# Reshaping a nanobody's interface with an IS200-like transposase domain

The target is a transposase IS200-like domain-containing protein from Bacteroidota, possibly just one domain of it: MPVRFQHDQQPNSIYFVTFTCYKWLPLFRETNAYDAVYKWFDSLYRNNIYVTGYVIMPNHVHALLYFPQMPKSLNTIIGNAKRFLAYQIIRRLEEKKPLTCWIHCMPV

The starting nanobody is: QVQLQESGGGLVQAGGSLRLSCAVSGSVSGILETDWYRQAPGKQRELVASLDSRGRTYYADSVKGRFTITRDNAKNTVYLQMNSLKPEDTAVYYCHAIKITDTEDLGFRDYWGQGTQVTVSS

Predicted starting complex, target first:
Amino acid sequence: MPVRFQHDQQPNSIYFVTFTCYKWLPLFRETNAYDAVYKWFDSLYRNNIYVTGYVIMPNHVHALLYFPQMPKSLNTIIGNAKRFLAYQIIRRLEEKKPLTCWIHCMPV
Amino acid sequence: QVQLQESGGGLVQAGGSLRLSCAVSGSVSGILETDWYRQAPGKQRELVASLDSRGRTYYADSVKGRFTITRDNAKNTVYLQMNSLKPEDTAVYYCHAIKITDTEDLGFRDYWGQGTQVTVSS
């Protein structure tokens, strides 16, 4: 009966995910934070989650994730990924952009 | 638990060089990156350089070509070689690390050192 957890525990699952920058701004390019996506991939590999395909664009990322086993909610993993990528971008915006640009460039 | 200890700060004349060290100890498995930040009086803390577990680097525009971040894996120590120092480089420099939490939720946590003063005189 626990509907929200049954499919999260299936072995050999493949999921497609997309992360989009606030207002489609090209924040990966502006902060040169493409490496942040690869750092996130590294954290996945450490946890036996594998990236089987991906596209990294200046304003969004697509990734195809393979889960051999997934005992935790996918939503939690994706939420933490969003926070991690936003952290990586935001910390470089403050250094690279004046305060006035910061107001326009804040991620969502 | 990760512990970060900076050393190597001090007073140096403009045009000079310093090498900062950050000794990393404790539970070091899962560290994704180690970084240097700096904060000058009355200014916001800013990211200076980053080095991740795969050797990828980032440098702030203000320090590119003058600063180099490196790691000695045998000593668990990250270095910031600072060359051609300018008075505007005067700041407290902080070592920082990001580590994956030890759960399947893939969260992360920040760790900070105490900071080391760098003063560049003209």

The site is mostly helical. One stretch of the target presents Lys39, Asp42 and Ser43, and another presents Arg83, Phe84, Tyr87 and Arg91, mixing charges with aromatic surface. All three of the nanobody's binding loops (CDR1, CDR2 and CDR3) reach it, along with some framework.

Every structure and outcome here is computed, with nothing measured. Residues are numbered sequentially along each chain, not by an antibody scheme. Each mutant is built on and compared with the baseline, the best design so far.

## Aspartate 52 to tyrosine, tyrosine 58 to arginine

These two CDR2 substitutions make predicted affinity much lower. In the baseline, Asp52 rests against the target's Lys39 and Tyr58 against its Arg92, but the mutant cannot be placed reliably. Removing an acid near one positive residue and adding a base near another plausibly makes a poor charge match.

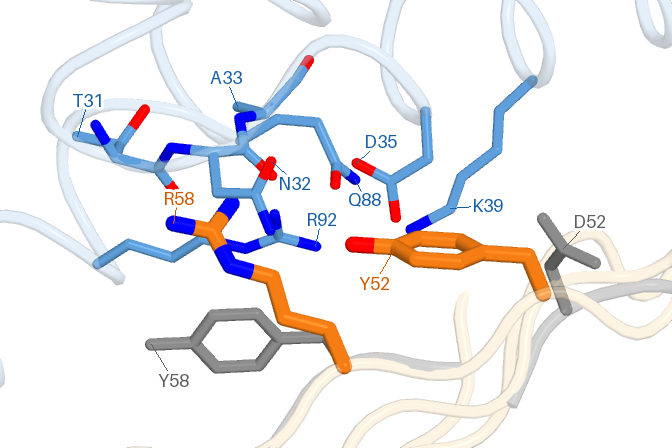
Aspartate 52 to tyrosine and tyrosine 58 to arginine, overlaid on the earlier pose near target Asp35, Lys39 and Arg92, with old side chains gray, new ones orange and target residues blue. Each close-up shows one of several predicted models, with close polar atoms joined by dashes; only those that persist from model to model count as bonds in the text.

## Arginine 54 to leucine, isoleucine 98 to valine

Predicted affinity falls sharply with this pair. The nanobody's Arg54, in CDR2, forms a salt bridge with target Asp42, which leucine cannot do. In CDR3, valine offers less surface than Ile98 to lay against target Tyr87. No dependable pose emerges, and either loss could matter.

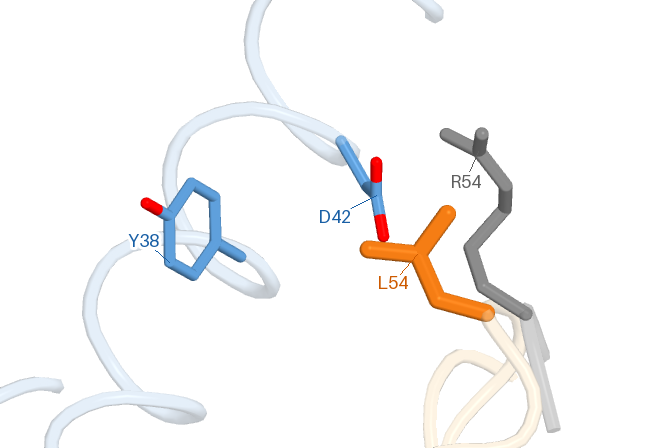
Arginine 54 to leucine, overlaid on the earlier pose beside target Tyr38 and Asp42.

## Serine 29 to asparagine, phenylalanine 108 to serine

This mutant also has far lower predicted affinity, and its placement is uncertain. Ser29 in CDR1 only grazes the target's Arg46, whereas Phe108 in CDR3 nestles against its Arg83, Phe84 and Tyr87. Losing that ring seems the likelier cause, since a small, polar serine cannot cover the same surface.

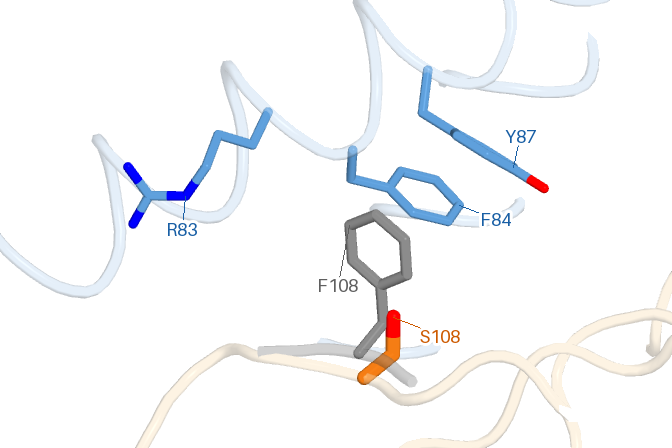
Phenylalanine 108 to serine, overlaid on the earlier pose at target Arg83, Phe84 and Tyr87.

## Glutamate 33 to aspartate, isoleucine 100 to tryptophan

Predicted affinity is higher, and this mutant becomes the baseline. In CDR1, the shorter Asp33 keeps the salt bridges to target Lys39 and Arg91 and adds a hydrogen bond to Gln88. In CDR3, Ile100 lay against target Ser43, while the broad tryptophan ring also reaches Lys39, Arg46 and Phe84.

Elsewhere, the nanobody's Asp52 gains a salt bridge to Lys39 and its Phe108 a backbone hydrogen bond to Arg83, although framework Tyr37 loses its hydrogen bonds to the target. Better polar pairing and broader packing may both contribute.

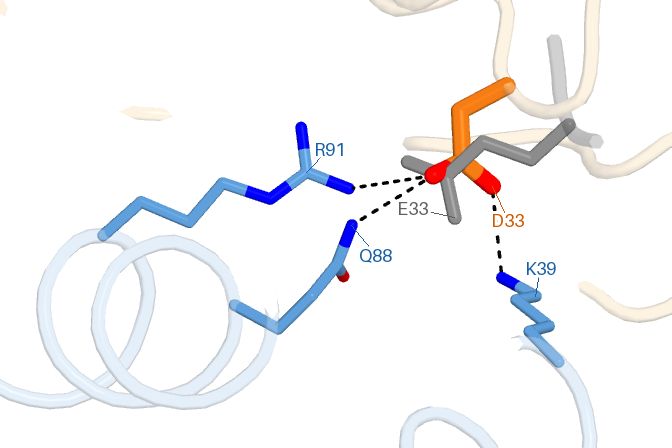
Glutamate 33 to aspartate, with target Lys39, Gln88 and Arg91.

## Leucine 32 to glutamine, serine 50 to glycine

Against the new baseline, predicted affinity is much lower. Leu32 in CDR1 sits against the target's Lys39 and Phe84, but glutamine leaves them for Arg46. Position 50 in CDR2 loses its faint contact with target Arg91. The nonpolar surface around Phe84 probably suits leucine better, though glycine could also loosen CDR2.

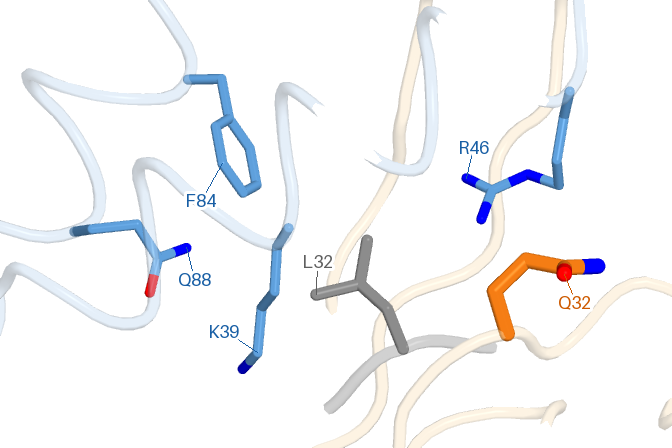
Leucine 32 to glutamine, among target Lys39, Arg46, Phe84 and Gln88.

## Leucine 32 to glutamine, phenylalanine 108 to serine

Combining these substitutions gives a steep drop in predicted affinity and no trustworthy pose. Both original side chains touch the target's Phe84, so the mutant probably strips hydrophobic cover from that ring at two points.

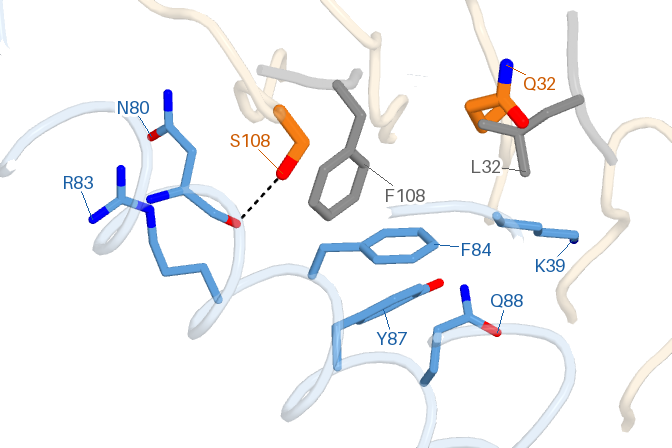
Leucine 32 to glutamine and phenylalanine 108 to serine, around target Lys39, Arg83, Phe84 and Tyr87.

## Aspartate 52 to serine, glycine 107 to lysine

The result is far lower predicted affinity. Ser52 only brushes target Lys39, giving up the salt bridge, and relief from the like-charged target Asp35 does not appear to compensate. In CDR3, Lys107 rests on target Asn80, which glycine hardly reached, but neighboring Phe108 loses its backbone hydrogen bond to Arg83. A lysine so near that arginine may be unwelcome.

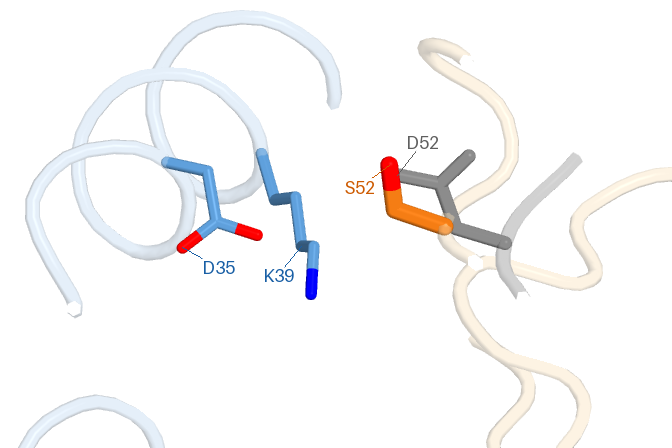
Aspartate 52 to serine, beside target Asp35 and Lys39.

## Aspartate 105 to methionine, leucine 106 to serine

These adjacent CDR3 substitutions leave predicted affinity much lower and the pose unresolved. In the baseline, Asp105 touches target Thr76 and makes a backbone hydrogen bond with Asn80, while Leu106 fits against Leu44, Asn47 and Ile77. Serine is probably too small and polar for that largely hydrophobic patch; methionine's share is unclear.

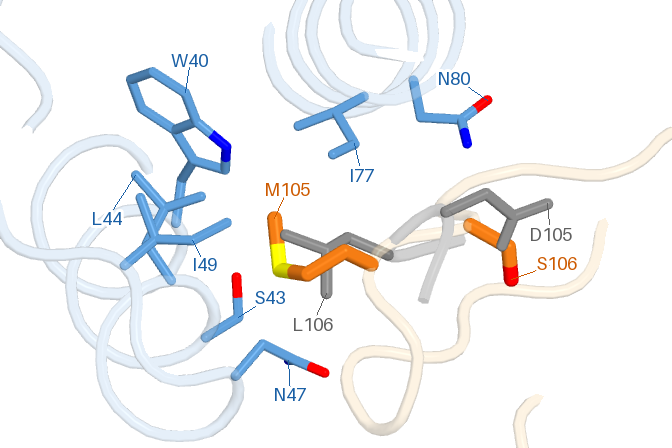
Aspartate 105 to methionine and leucine 106 to serine, near target Leu44, Asn47, Ile77 and Asn80.

## Arginine 54 to threonine, glycine 107 to threonine

Here predicted affinity drops substantially. Thr107 gains a hydrogen bond to the target's Asn80, but Thr54 makes no lasting contact, so the salt bridge to target Asp42 disappears. The backbone bond from Phe108 to target Arg83 goes too. One new hydrogen bond apparently cannot repay these losses.

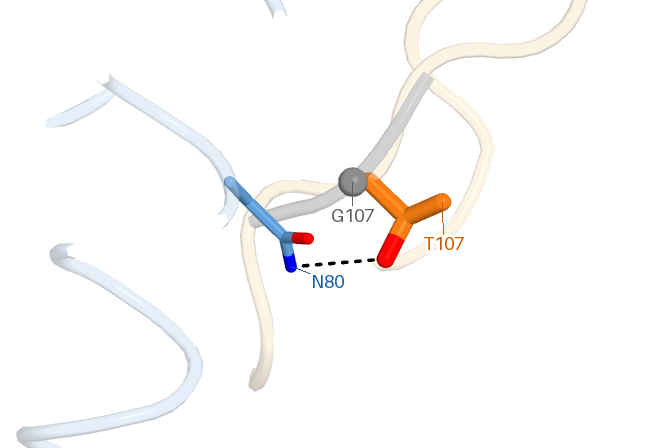
Glycine 107 to threonine, next to target Asn80.

## Aspartate 52 to lysine, leucine 106 to valine

Predicted affinity is far lower, with no clear binding pose. Lys52 would put a positive charge where an acid paired with the target's Lys39. Val106 stays hydrophobic but may be too short to span target Leu44, Asn47 and Ile77, so either substitution could be responsible.

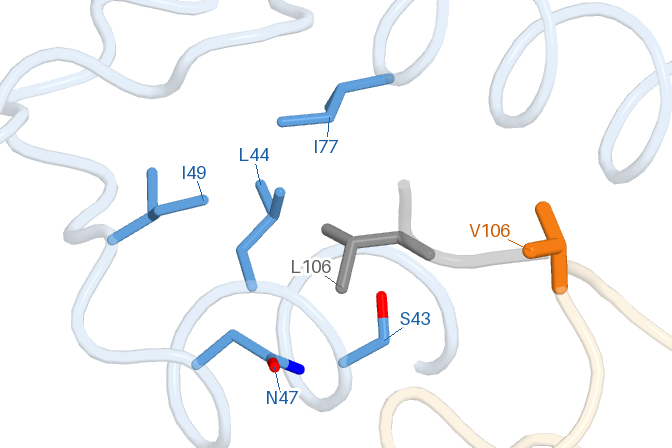
Leucine 106 to valine, overlaid on the earlier pose near target Leu44, Asn47 and Ile77.

## Isoleucine 98 to leucine, glycine 107 to aspartate

This CDR3 pair gives higher predicted affinity and becomes the baseline. Leu98 lies against target Tyr87, as isoleucine did. Asp107 settles against target Asn80 and forms a salt bridge with Arg83, which neither lysine nor threonine can supply. That bridge is an appealing explanation, but leucine may contribute, and framework Gln44 also gains contact with target Lys96.

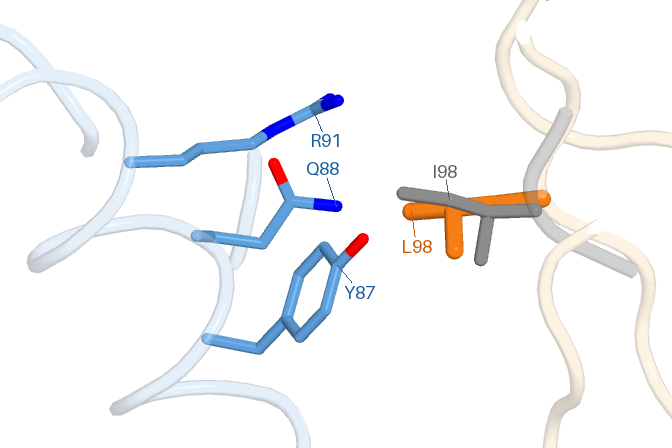
Isoleucine 98 to leucine, with target Tyr87, Gln88 and Arg91.

## Threonine 103 to tyrosine, aspartate 107 to threonine

With these CDR3 substitutions, predicted affinity is much lower. Tyr103 reaches further than threonine did, touching target Arg46 and making a backbone hydrogen bond with Asn47. However, Thr107 loses the bridge to target Arg83, and Leu106 slips off target Leu44 and Asn47. The added contacts seem to be outweighed by losses along the same loop.

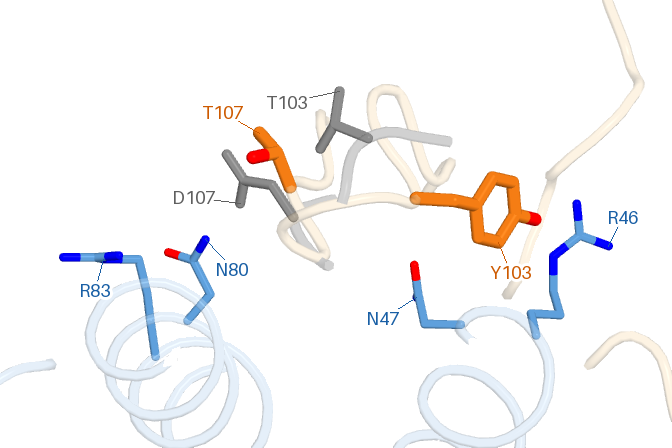
Threonine 103 to tyrosine and aspartate 107 to threonine, near target Arg46, Asn47, Asn80 and Arg83.

## Aspartate 52 to threonine, phenylalanine 108 to leucine

A large fall in predicted affinity follows, and the mutant has no reliable placement. Threonine cannot form Asp52's salt bridge with target Lys39. Leucine keeps position 108 nonpolar, but may fit target Arg83, Phe84 and Tyr87 less well than a flat ring does.

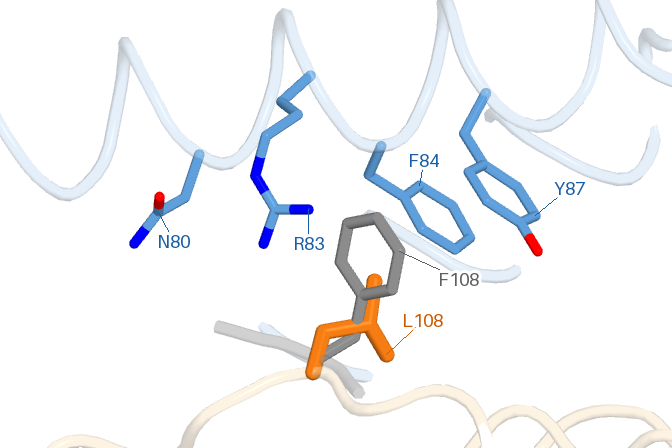
Phenylalanine 108 to leucine, overlaid on the earlier pose at target Arg83, Phe84 and Tyr87.

## Tyrosine 58 to threonine, glutamate 104 to aspartate

The mutant's predicted affinity is far below the baseline's. Tyr58 both leans on target Arg92 and hydrogen-bonds to its backbone, whereas threonine merely skims Glu95. In CDR3, the previously peripheral position 104 gains a salt bridge to target Lys72, but Asp110 loses its hydrogen bond to Tyr87. The missing tyrosine contacts plausibly matter more than the new bridge.

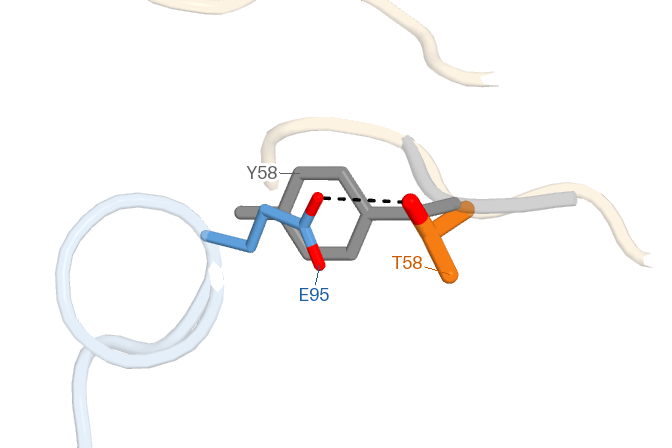
Tyrosine 58 to threonine near target Glu95, with the old binder overlaid on the new pose.

## Arginine 56 to methionine, leucine 106 to glutamate

Predicted affinity is again much lower, and the pose is uncertain. Methionine removes a CDR2 positive charge that lies against the target's Asp35. Glu106 would push a charge toward target Leu44 and Ile77, probably a costly place to shed its surrounding water.

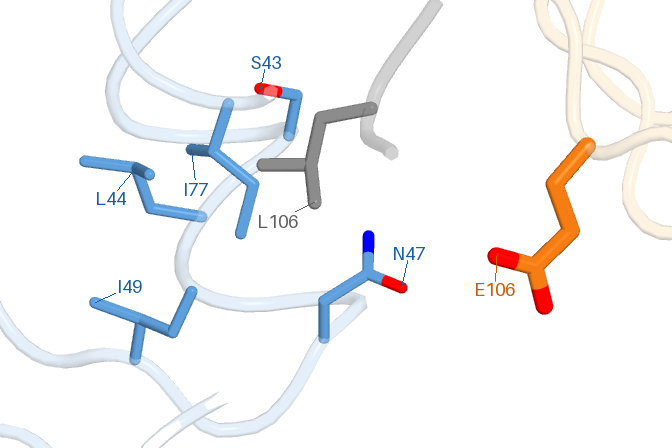
Leucine 106 to glutamate, overlaid on the earlier pose near target Ser43, Leu44, Asn47 and Ile77.

## Aspartate 33 to glutamate, arginine 54 to threonine

These substitutions lower predicted affinity greatly. Glu33 keeps the bridges to target Lys39 and Arg91 but loses the hydrogen bond to Gln88, and the nanobody's Ser50 loses one to Arg91. Thr54 again abandons target Asp42, a loss shared with the earlier Thr54 mutant and a likely contributor in both.

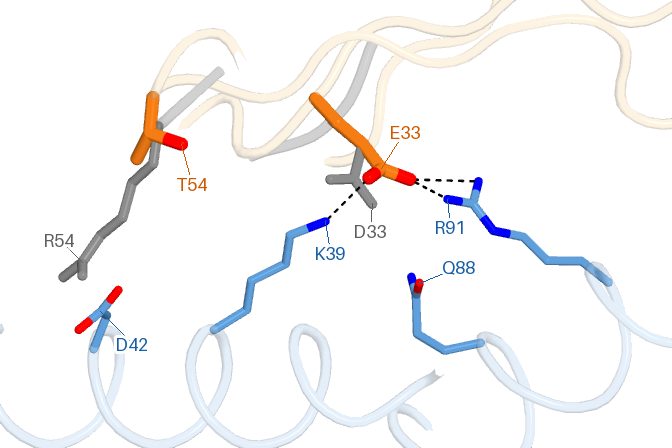
Aspartate 33 to glutamate and arginine 54 to threonine, with target Lys39, Asp42, Gln88 and Arg91.

## The resulting design

The best design carries glutamate 33 to aspartate, isoleucine 98 to leucine, isoleucine 100 to tryptophan and glycine 107 to aspartate. Its interface is confidently modelled, and its predicted affinity is much higher than the starting nanobody's.

Its sequence is: QVQLQESGGGLVQAGGSLRLSCAVSGSVSGILDTDWYRQAPGKQRELVASLDSRGRTYYADSVKGRFTITRDNAKNTVYLQMNSLKPEDTAVYYCHALKWTDTEDLDFRDYWGQGTQVTVSS

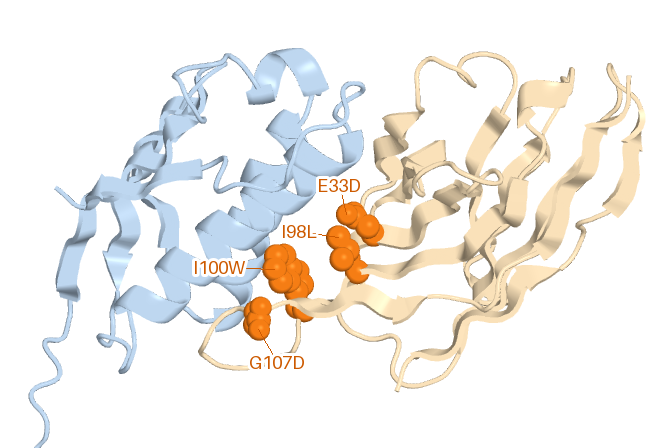
The final complex, with the target pale blue, the nanobody pale orange and the substituted side chains as orange spheres.

## What this target wants from a binder

Because substitutions came in pairs, each position's role is an inference. The predictions favor acids facing the target's positive charges: Asp33 at Lys39 and Arg91, Asp52 at Lys39, and Asp107 at Arg83. Target Asp42 calls for the opposite charge, supplied by the nanobody's Arg54.

They also favor substantial hydrophobic or aromatic side chains. The nanobody's Leu32, Trp100 and Phe108 gather around target Phe84, its Leu98 and Phe108 meet Tyr87, its Leu106 covers Leu44 and Ile77, and its Tyr58 holds Arg92.

The models argue against shrinking these side chains, making them polar, or removing the paired charges. Every mutant that replaces Asp52, Arg54, Leu106 or Phe108 has much lower predicted affinity, and new contacts at the edge of the site do not appear to make up for losing established ones.